Side-chain changes in a minibinder for bacteriohemerythrin

The target is bacteriohemerythrin from Clostridium acetobutylicum. The site spans two helical stretches and the loop between them, where the first two helices of an 89-residue minibinder meet it.

Target sequence: MFVWKDEFELGIDKIDNEHRKLFEIANKGYELLKNEFYVDKYDKIMDIIVELKEYAEFHFSEEEDYLASIGYKKLFTHKLEHDSFIKKVESFNIKEIDYDQDKYIQEMLDFVVTWIKEHILEKDREYID

Starting binder sequence: HLSEAQLRVVLQILPNAYAGFIPLVFGAVARESEFSPAAKRRRLESLRDDAIKAALEFLEETFGQHPELLRQAKEAIAEFERRFNARLN

Here is the predicted structure of the unmutated complex.
Amino acid sequence: MFVWKDEFELGIDKIDNEHRKLFEIANKGYELLKNEFYVDKYDKIMDIIVELKEYAEFHFSEEEDYLASIGYKKLFTHKLEHDSFIKKVESFNIKEIDYDQDKYIQEMLDFVVTWIKEHILEKDREYID
Amino acid sequence: HLSEAQLRVVLQILPNAYAGFIPLVFGAVARESEFSPAAKRRRLESLRDDAIKAALEFLEETFGQHPELLRQAKEAIAEFERRFNARLN
């Protein structure tokens, strides 16, 4: 479960709001994982992963457009990191897991949240300096 | 220090990143209403040169111990430069 902190704010309202939305979508996955009585909860959680991927693609496109507009020197490698994340999310496949699916989903969501936090704090912060 | 499997993933992603980068920067620069055509061209040339420089540095660090993979990755940069310049002209 992710809780927004002031340290994640870059000071660009549109980008900050998009970052908040990414964490909001990830938190929907955590909330569904806690519900033991949904018959189709794994399908619903995978639908949330698709929603997260699609919103991340939108957000990355918006951020990359901004970086291009300011002539950010590291734009290509920044985009490469975005593309690598999308590729990783596309590789998630709960149907192929022969162990605890709740643990697999927990690990997927933790990966996504950790990646986004570290990317904001380490890479996105570079372009506002 | 990536494994060989991780390095092959990077090689797989590079052409797609370049294919997306070209329309991204051309579109962004075209939308800048305050730039003259000459300033837009200089901006595009700067973005091209910065991307090539950053990519070469990244490839040397990432593939430095793998000469054949480094050569393959550098061919992607050469193709990117050719395609960028073709659209620029």

All structures and effects on binding here are computed predictions, not measurements. Each mutant changes the binder and is compared with the reference, the best design so far, which at first is the starting sequence.

Q: Do phenylalanine 21 to valine and alanine 54 to glycine together hurt or help predicted binding?

A: Neither, so the reference stands. In helix 1, Val21 keeps the ring's contacts with target Leu75 and Phe76 and adds Lys79. Position 54, in helix 2, only grazes the target either way. A smaller hydrophobic residue at 21 seems tolerable in this pairing.

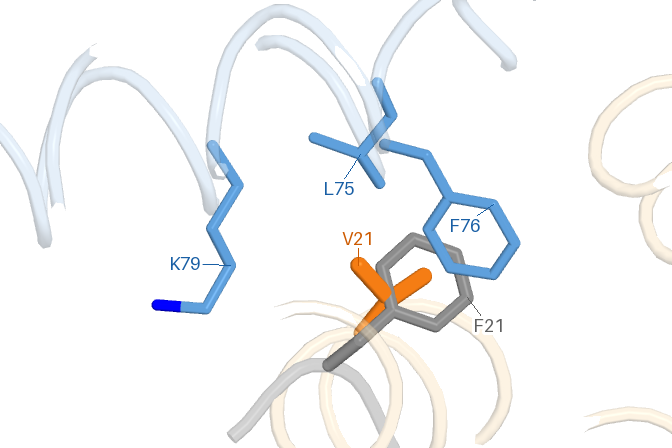
Phenylalanine 21 to valine, with the old side chain gray, the new one orange, and target Leu75, Phe76 and Lys79 blue. These views use one predicted model apiece and draw its polar contacts as dashes; a bond that most other predictions lack is treated as absent in the text.

Q: Could alanine 28 to valine and lysine 53 to glutamate give the binder a tighter hold?

A: Yes, the predicted hold is tighter, and this mutant becomes the reference. In helix 1, Ala28 touches only target Ala68, whereas Val28 also reaches Asp65 and Ser69. Position 53, in helix 2, has no lasting contact before or after. Fuller packing by valine is a plausible cause, but neither change is tested alone.

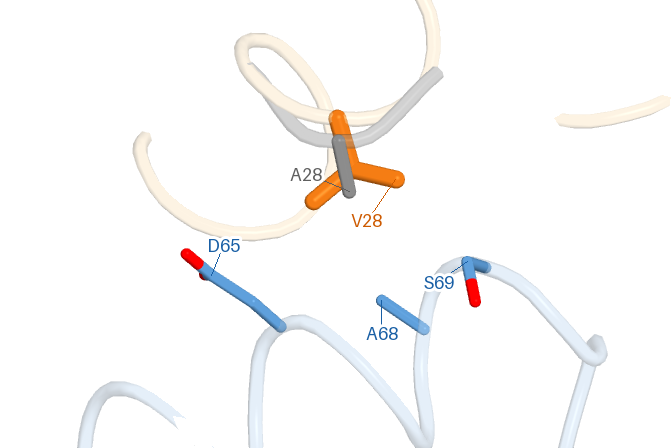
Alanine 28 to valine, with target Asp65, Ala68 and Ser69.

Q: True or false: aspartate 50 to asparagine would favor binding?

A: False; predicted binding is about the same, and the reference stays. Both side chains lie against target Lys73 from helix 2, which suggests the negative charge is dispensable here.

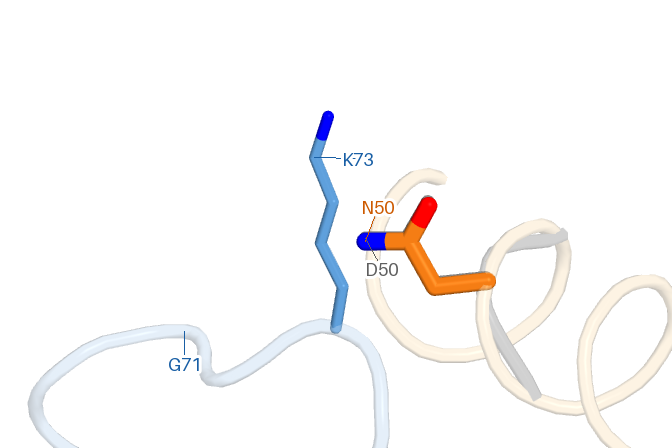
Aspartate 50 to asparagine, with target Gly71 and Lys73.

Q: Do valine 28 to lysine and aspartate 50 to tyrosine make the binder stick better?

A: No, predicted binding is far worse, and both are dropped. In the reference, Val28 sits against target Asp65, Ala68 and Ser69, and Asp50 against target Lys73. The mutant cannot be placed reliably, so crowding by the larger side chains is only a guess.

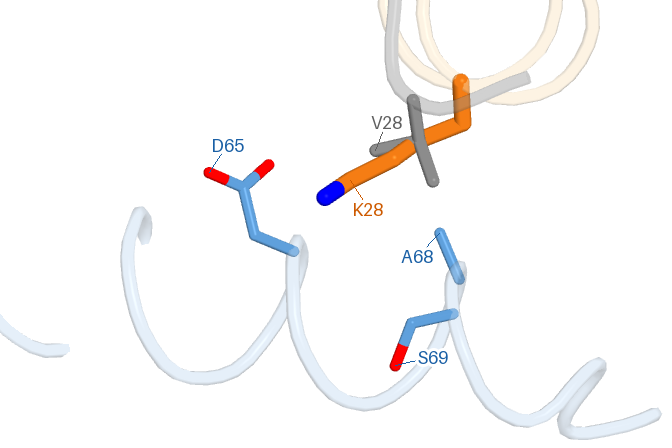
Valine 28 to lysine, with target Asp65, Ala68 and Ser69.

Q: Following phenylalanine 21 to glutamine and alanine 54 to histidine, how does the binder compare with the reference?

A: It is predicted to bind far worse and is set aside. Gln21 keeps target Phe76 and gains Lys79 but loses Leu75, while His54 gains a hydrogen bond to the backbone of target Lys73. A polar amide on a hydrophobic patch may be costly, though histidine could share the blame.

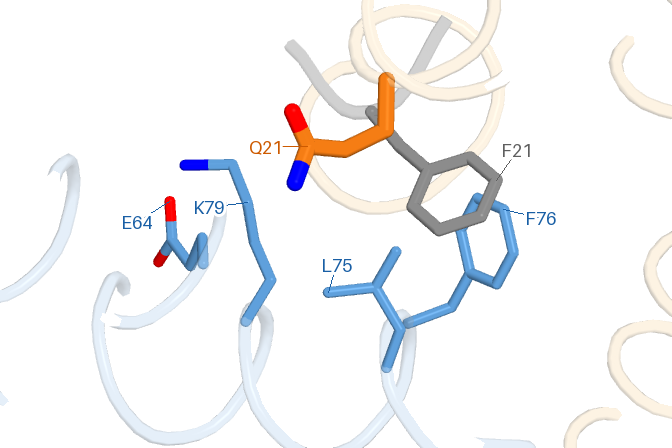
Phenylalanine 21 to glutamine, with target Glu64, Leu75, Phe76 and Lys79.

Q: Does alanine 17 to phenylalanine hurt or help?

A: It hurts predicted binding, so alanine stays. In helix 1, Ala17 touches target Phe76, and the new ring adds Lys79, Leu80 and Asp83. However, binder Ile13 loses target Leu80, Ser84 and Lys87. The bulk may gain its contacts by lifting the neighboring helical turn away.

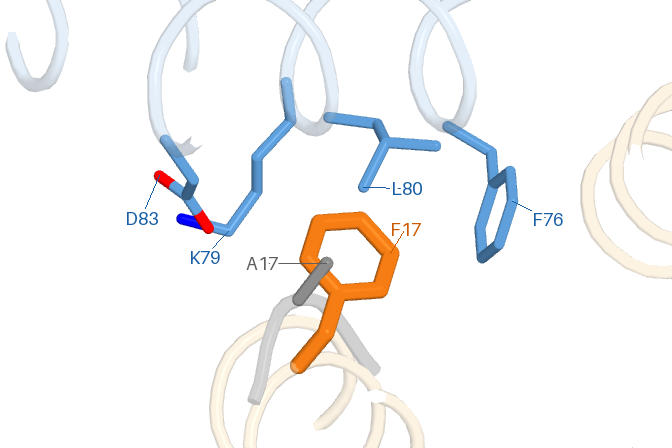
Alanine 17 to phenylalanine, with target Phe76, Lys79, Leu80 and Asp83.

Q: Could leucine 24 to histidine tighten the hold on the target?

A: No, the modelled hold is far looser, and leucine stays. From helix 1, Leu24 rests against target Glu64, Asp65 and Leu75. His24 meets target Ser61 instead, and binder Phe21 loses target Phe76. The polar ring seems a poor substitute for leucine's nonpolar packing.

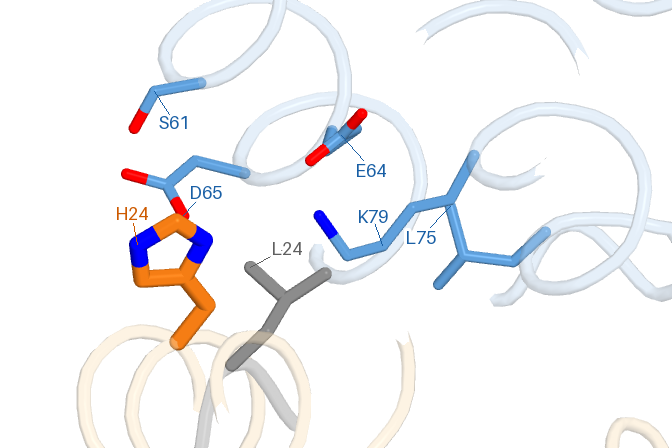
Leucine 24 to histidine, with target Ser61, Glu64, Asp65 and Leu75.

Q: True or false: phenylalanine 21 to methionine with leucine 47 to isoleucine would favor binding?

A: False; the pair is predicted to disfavor it and is not kept. Met21 retains target Leu75 and Phe76 and adds Glu64 and Lys79, while position 47, in helix 2, makes only glancing contact either way. Binder Ala17 and Ala55 lose target Phe76, and binder Leu24 loses target Leu75. Those hydrophobic losses may outweigh the gains.

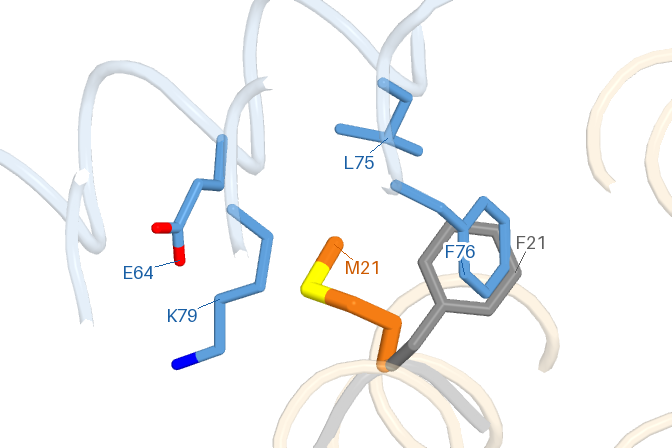
Phenylalanine 21 to methionine, with target Glu64, Leu75, Phe76 and Lys79.

Q: Does alanine 55 to valine make the binder stick better?

A: No, computed binding stays roughly where it was, and the reference is unchanged. Either residue meets target Phe76 from helix 2, and valine's extra bulk finds no new partner.

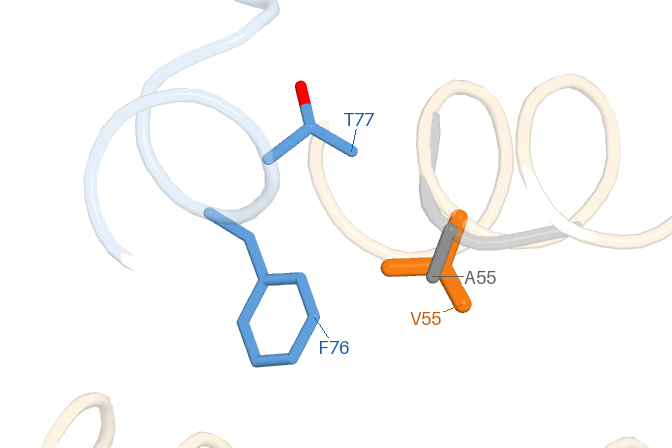
Alanine 55 to valine, with target Phe76 and Thr77.

Q: Following phenylalanine 21 to tryptophan, how does the binder compare with the reference?

A: It is expected to bind far worse, so phenylalanine stays. No dependable arrangement of the complex emerges. The larger ring may not fit where Phe21 meets target Leu75 and Phe76.

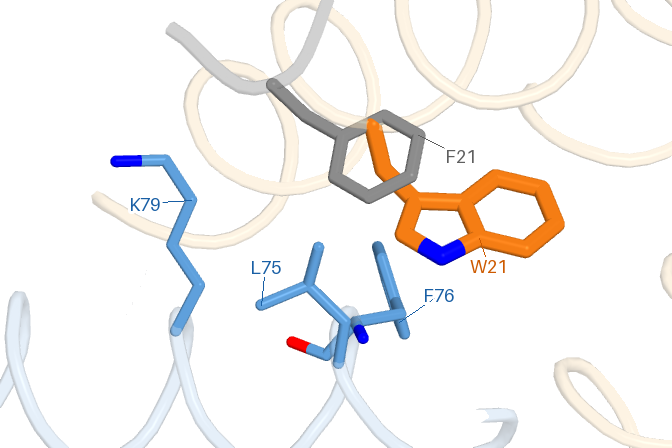
Phenylalanine 21 to tryptophan, with target Leu75, Phe76 and Lys79.

Q: Do alanine 17 to isoleucine and aspartate 50 to glutamate hurt or help?

A: They hurt predicted binding greatly and are dropped. The original residues touch target Phe76 and Lys73 respectively, but the mutant's placement is too uncertain to read contacts from. Crowding at 17 would agree with the phenylalanine result there, although glutamate may contribute.

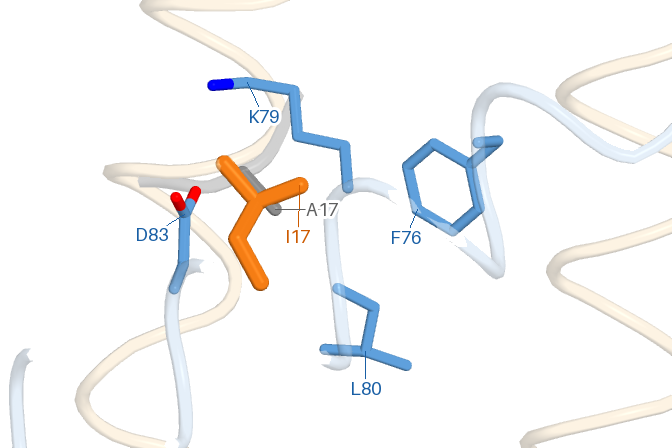
Alanine 17 to isoleucine, with target Phe76, Lys79, Leu80 and Asp83.

Q: Could alanine 17 to serine and leucine 47 to histidine give a tighter hold?

A: Yes, the predicted hold is tighter, and this mutant becomes the reference. Ser17 keeps target Phe76, adds Leu80 and hydrogen-bonds to Asp83. Where Leu47 only brushes target Ala68 and Gly71, His47 settles against Ala68 and hydrogen-bonds to its backbone. Both appear to put a donor near an available acceptor, and their effects cannot be separated.

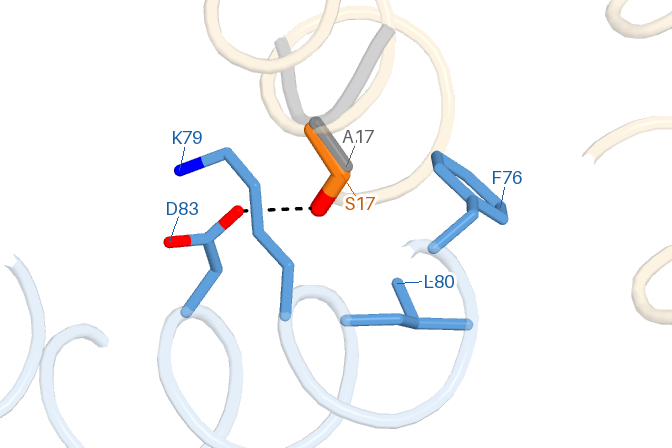
Alanine 17 to serine, with target Phe76, Lys79, Leu80 and Asp83.

Q: True or false: isoleucine 13 to tyrosine with glutamate 53 to tyrosine would favor binding?

A: False; the pair is predicted to disfavor it strongly and is dropped. In helix 1, Tyr13 keeps target Ser84 and Lys87 but loses isoleucine's contacts with Leu80 and Asp83. Position 53 still has no stable partner. Binder Leu14 also loses target Phe76, and binder Arg43 its hydrogen bond to the backbone of target Ser69. A ring at 13 may unsettle the fit, but that change is not isolated.

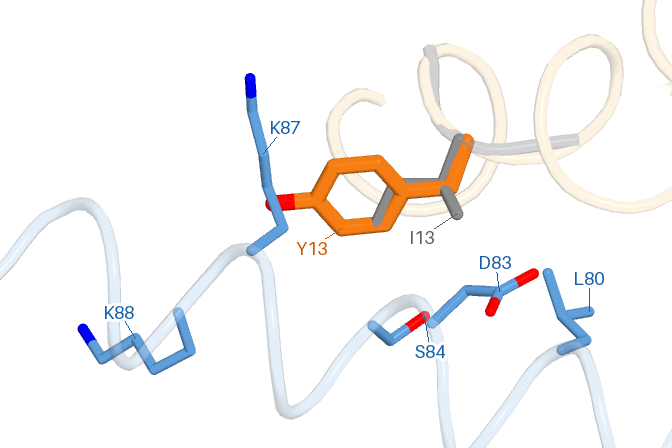
Isoleucine 13 to tyrosine, with target Leu80, Asp83, Ser84 and Lys87.

Q: Does tyrosine 18 to leucine make the binder stick better?

A: Yes, predicted binding improves slightly, making this the reference. Both residues touch target Phe76 from helix 1, so an aromatic ring seems unnecessary. Binder Leu14 loses target Leu80, and the contacts do not explain the small gain.

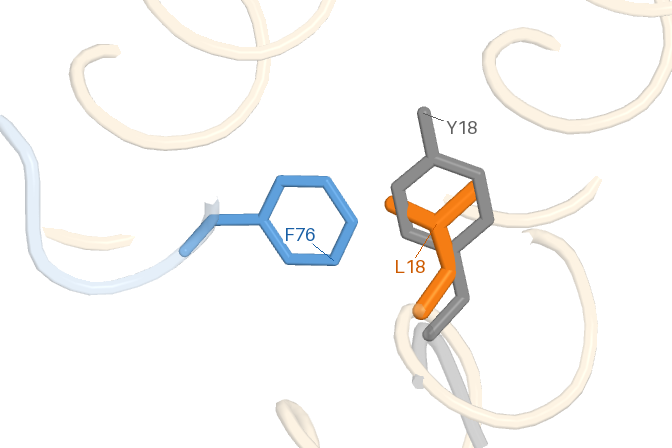
Tyrosine 18 to leucine, with target Phe76.

Q: Following leucine 59 to alanine, how does the binder compare with the reference?

A: It is predicted to bind comparably, and leucine stays. Neither residue at this helix 2 position makes lasting contact with the target, which may explain the tolerance. Gains elsewhere, including a salt bridge from binder Glu53 to target Lys73, bring no clear benefit.

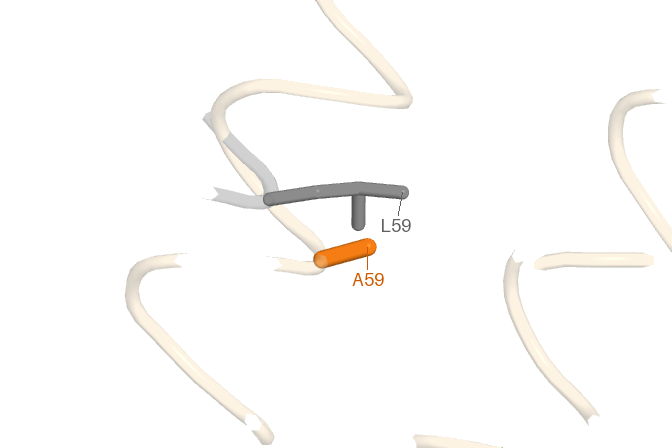
Leucine 59 to alanine, with no target residue near enough to draw.

Q: Do phenylalanine 21 to tryptophan and leucine 24 to isoleucine together hurt or help?

A: They hurt predicted binding greatly and are not kept. Trp21 still meets target Leu75 and Phe76, but Ile24 keeps target Glu64 while trading Asp65 and Leu75 for Lys79. Binder Ser17 loses target Phe76, Val28 loses target Asp65, and Arg43 loses its bond to target Ser69. Tryptophan's poor showing alone makes it the likelier culprit, leaving isoleucine's effect unknown.

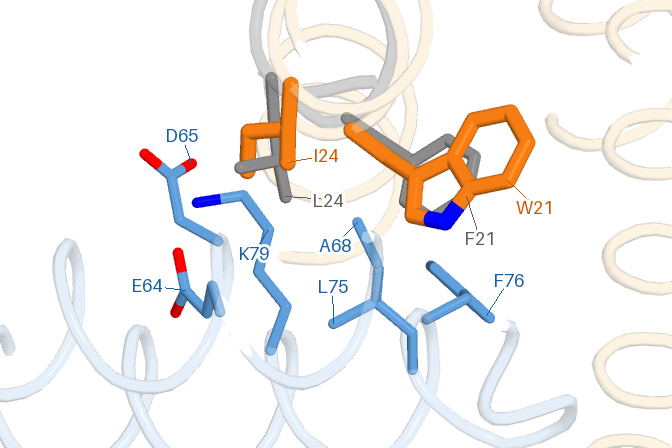
Leucine 24 to isoleucine and phenylalanine 21 to tryptophan, with target Glu64, Asp65, Leu75, Phe76 and Lys79.

The best design combines alanine 17 to serine, tyrosine 18 to leucine, alanine 28 to valine, leucine 47 to histidine and lysine 53 to glutamate. It is predicted to bind far better than the start, with a confidently modelled interface.

Final binder sequence: HLSEAQLRVVLQILPNSLAGFIPLVFGVVARESEFSPAAKRRRLESHRDDAIEAALEFLEETFGQHPELLRQAKEAIAEFERRFNARLN

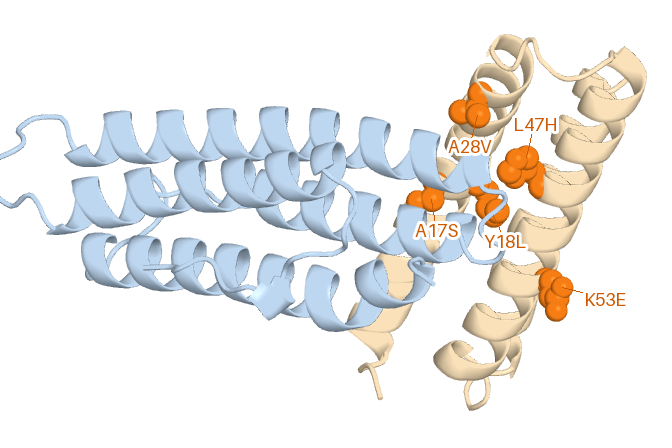
The final complex, with the target pale blue, the binder pale orange and side chains that differ from the start as orange spheres.

The predictions favor a hydrophobic face around target Leu75, Phe76 and Leu80, supplied by binder Leu14, Leu18, Phe21, Leu24, Ala51, Ala55 and Phe58. Phenylalanine suits position 21, with valine tolerated in the pairing tried. Leucine suits 18 and 24, and either alanine or valine serves at 55.

Around that face, the favored design has Ile13 against target Ser84 and Lys87, and a compact valine at 28 against target Asp65, Ala68 and Ser69. It pairs a small hydrogen-bond donor at 17, facing target Asp83, with histidine at 47, facing the backbone of target Ala68. Binder Arg31 forms a salt bridge with target Asp65 and binder Arg43 bonds to the backbone of target Ser69, though neither is varied. Binder Asp50 pairs with target Lys73, but asparagine does about as well where tried.

The predictions argue against tryptophan at 21, histidine at 24 and a bulky residue at 17. Glutamine or methionine at 21, lysine at 28, tyrosine at 13 and larger residues at 50 are also suspect, though seen only alongside other changes. Extra contacts from one side chain are no assurance of better predicted binding, especially when its neighbors lose theirs.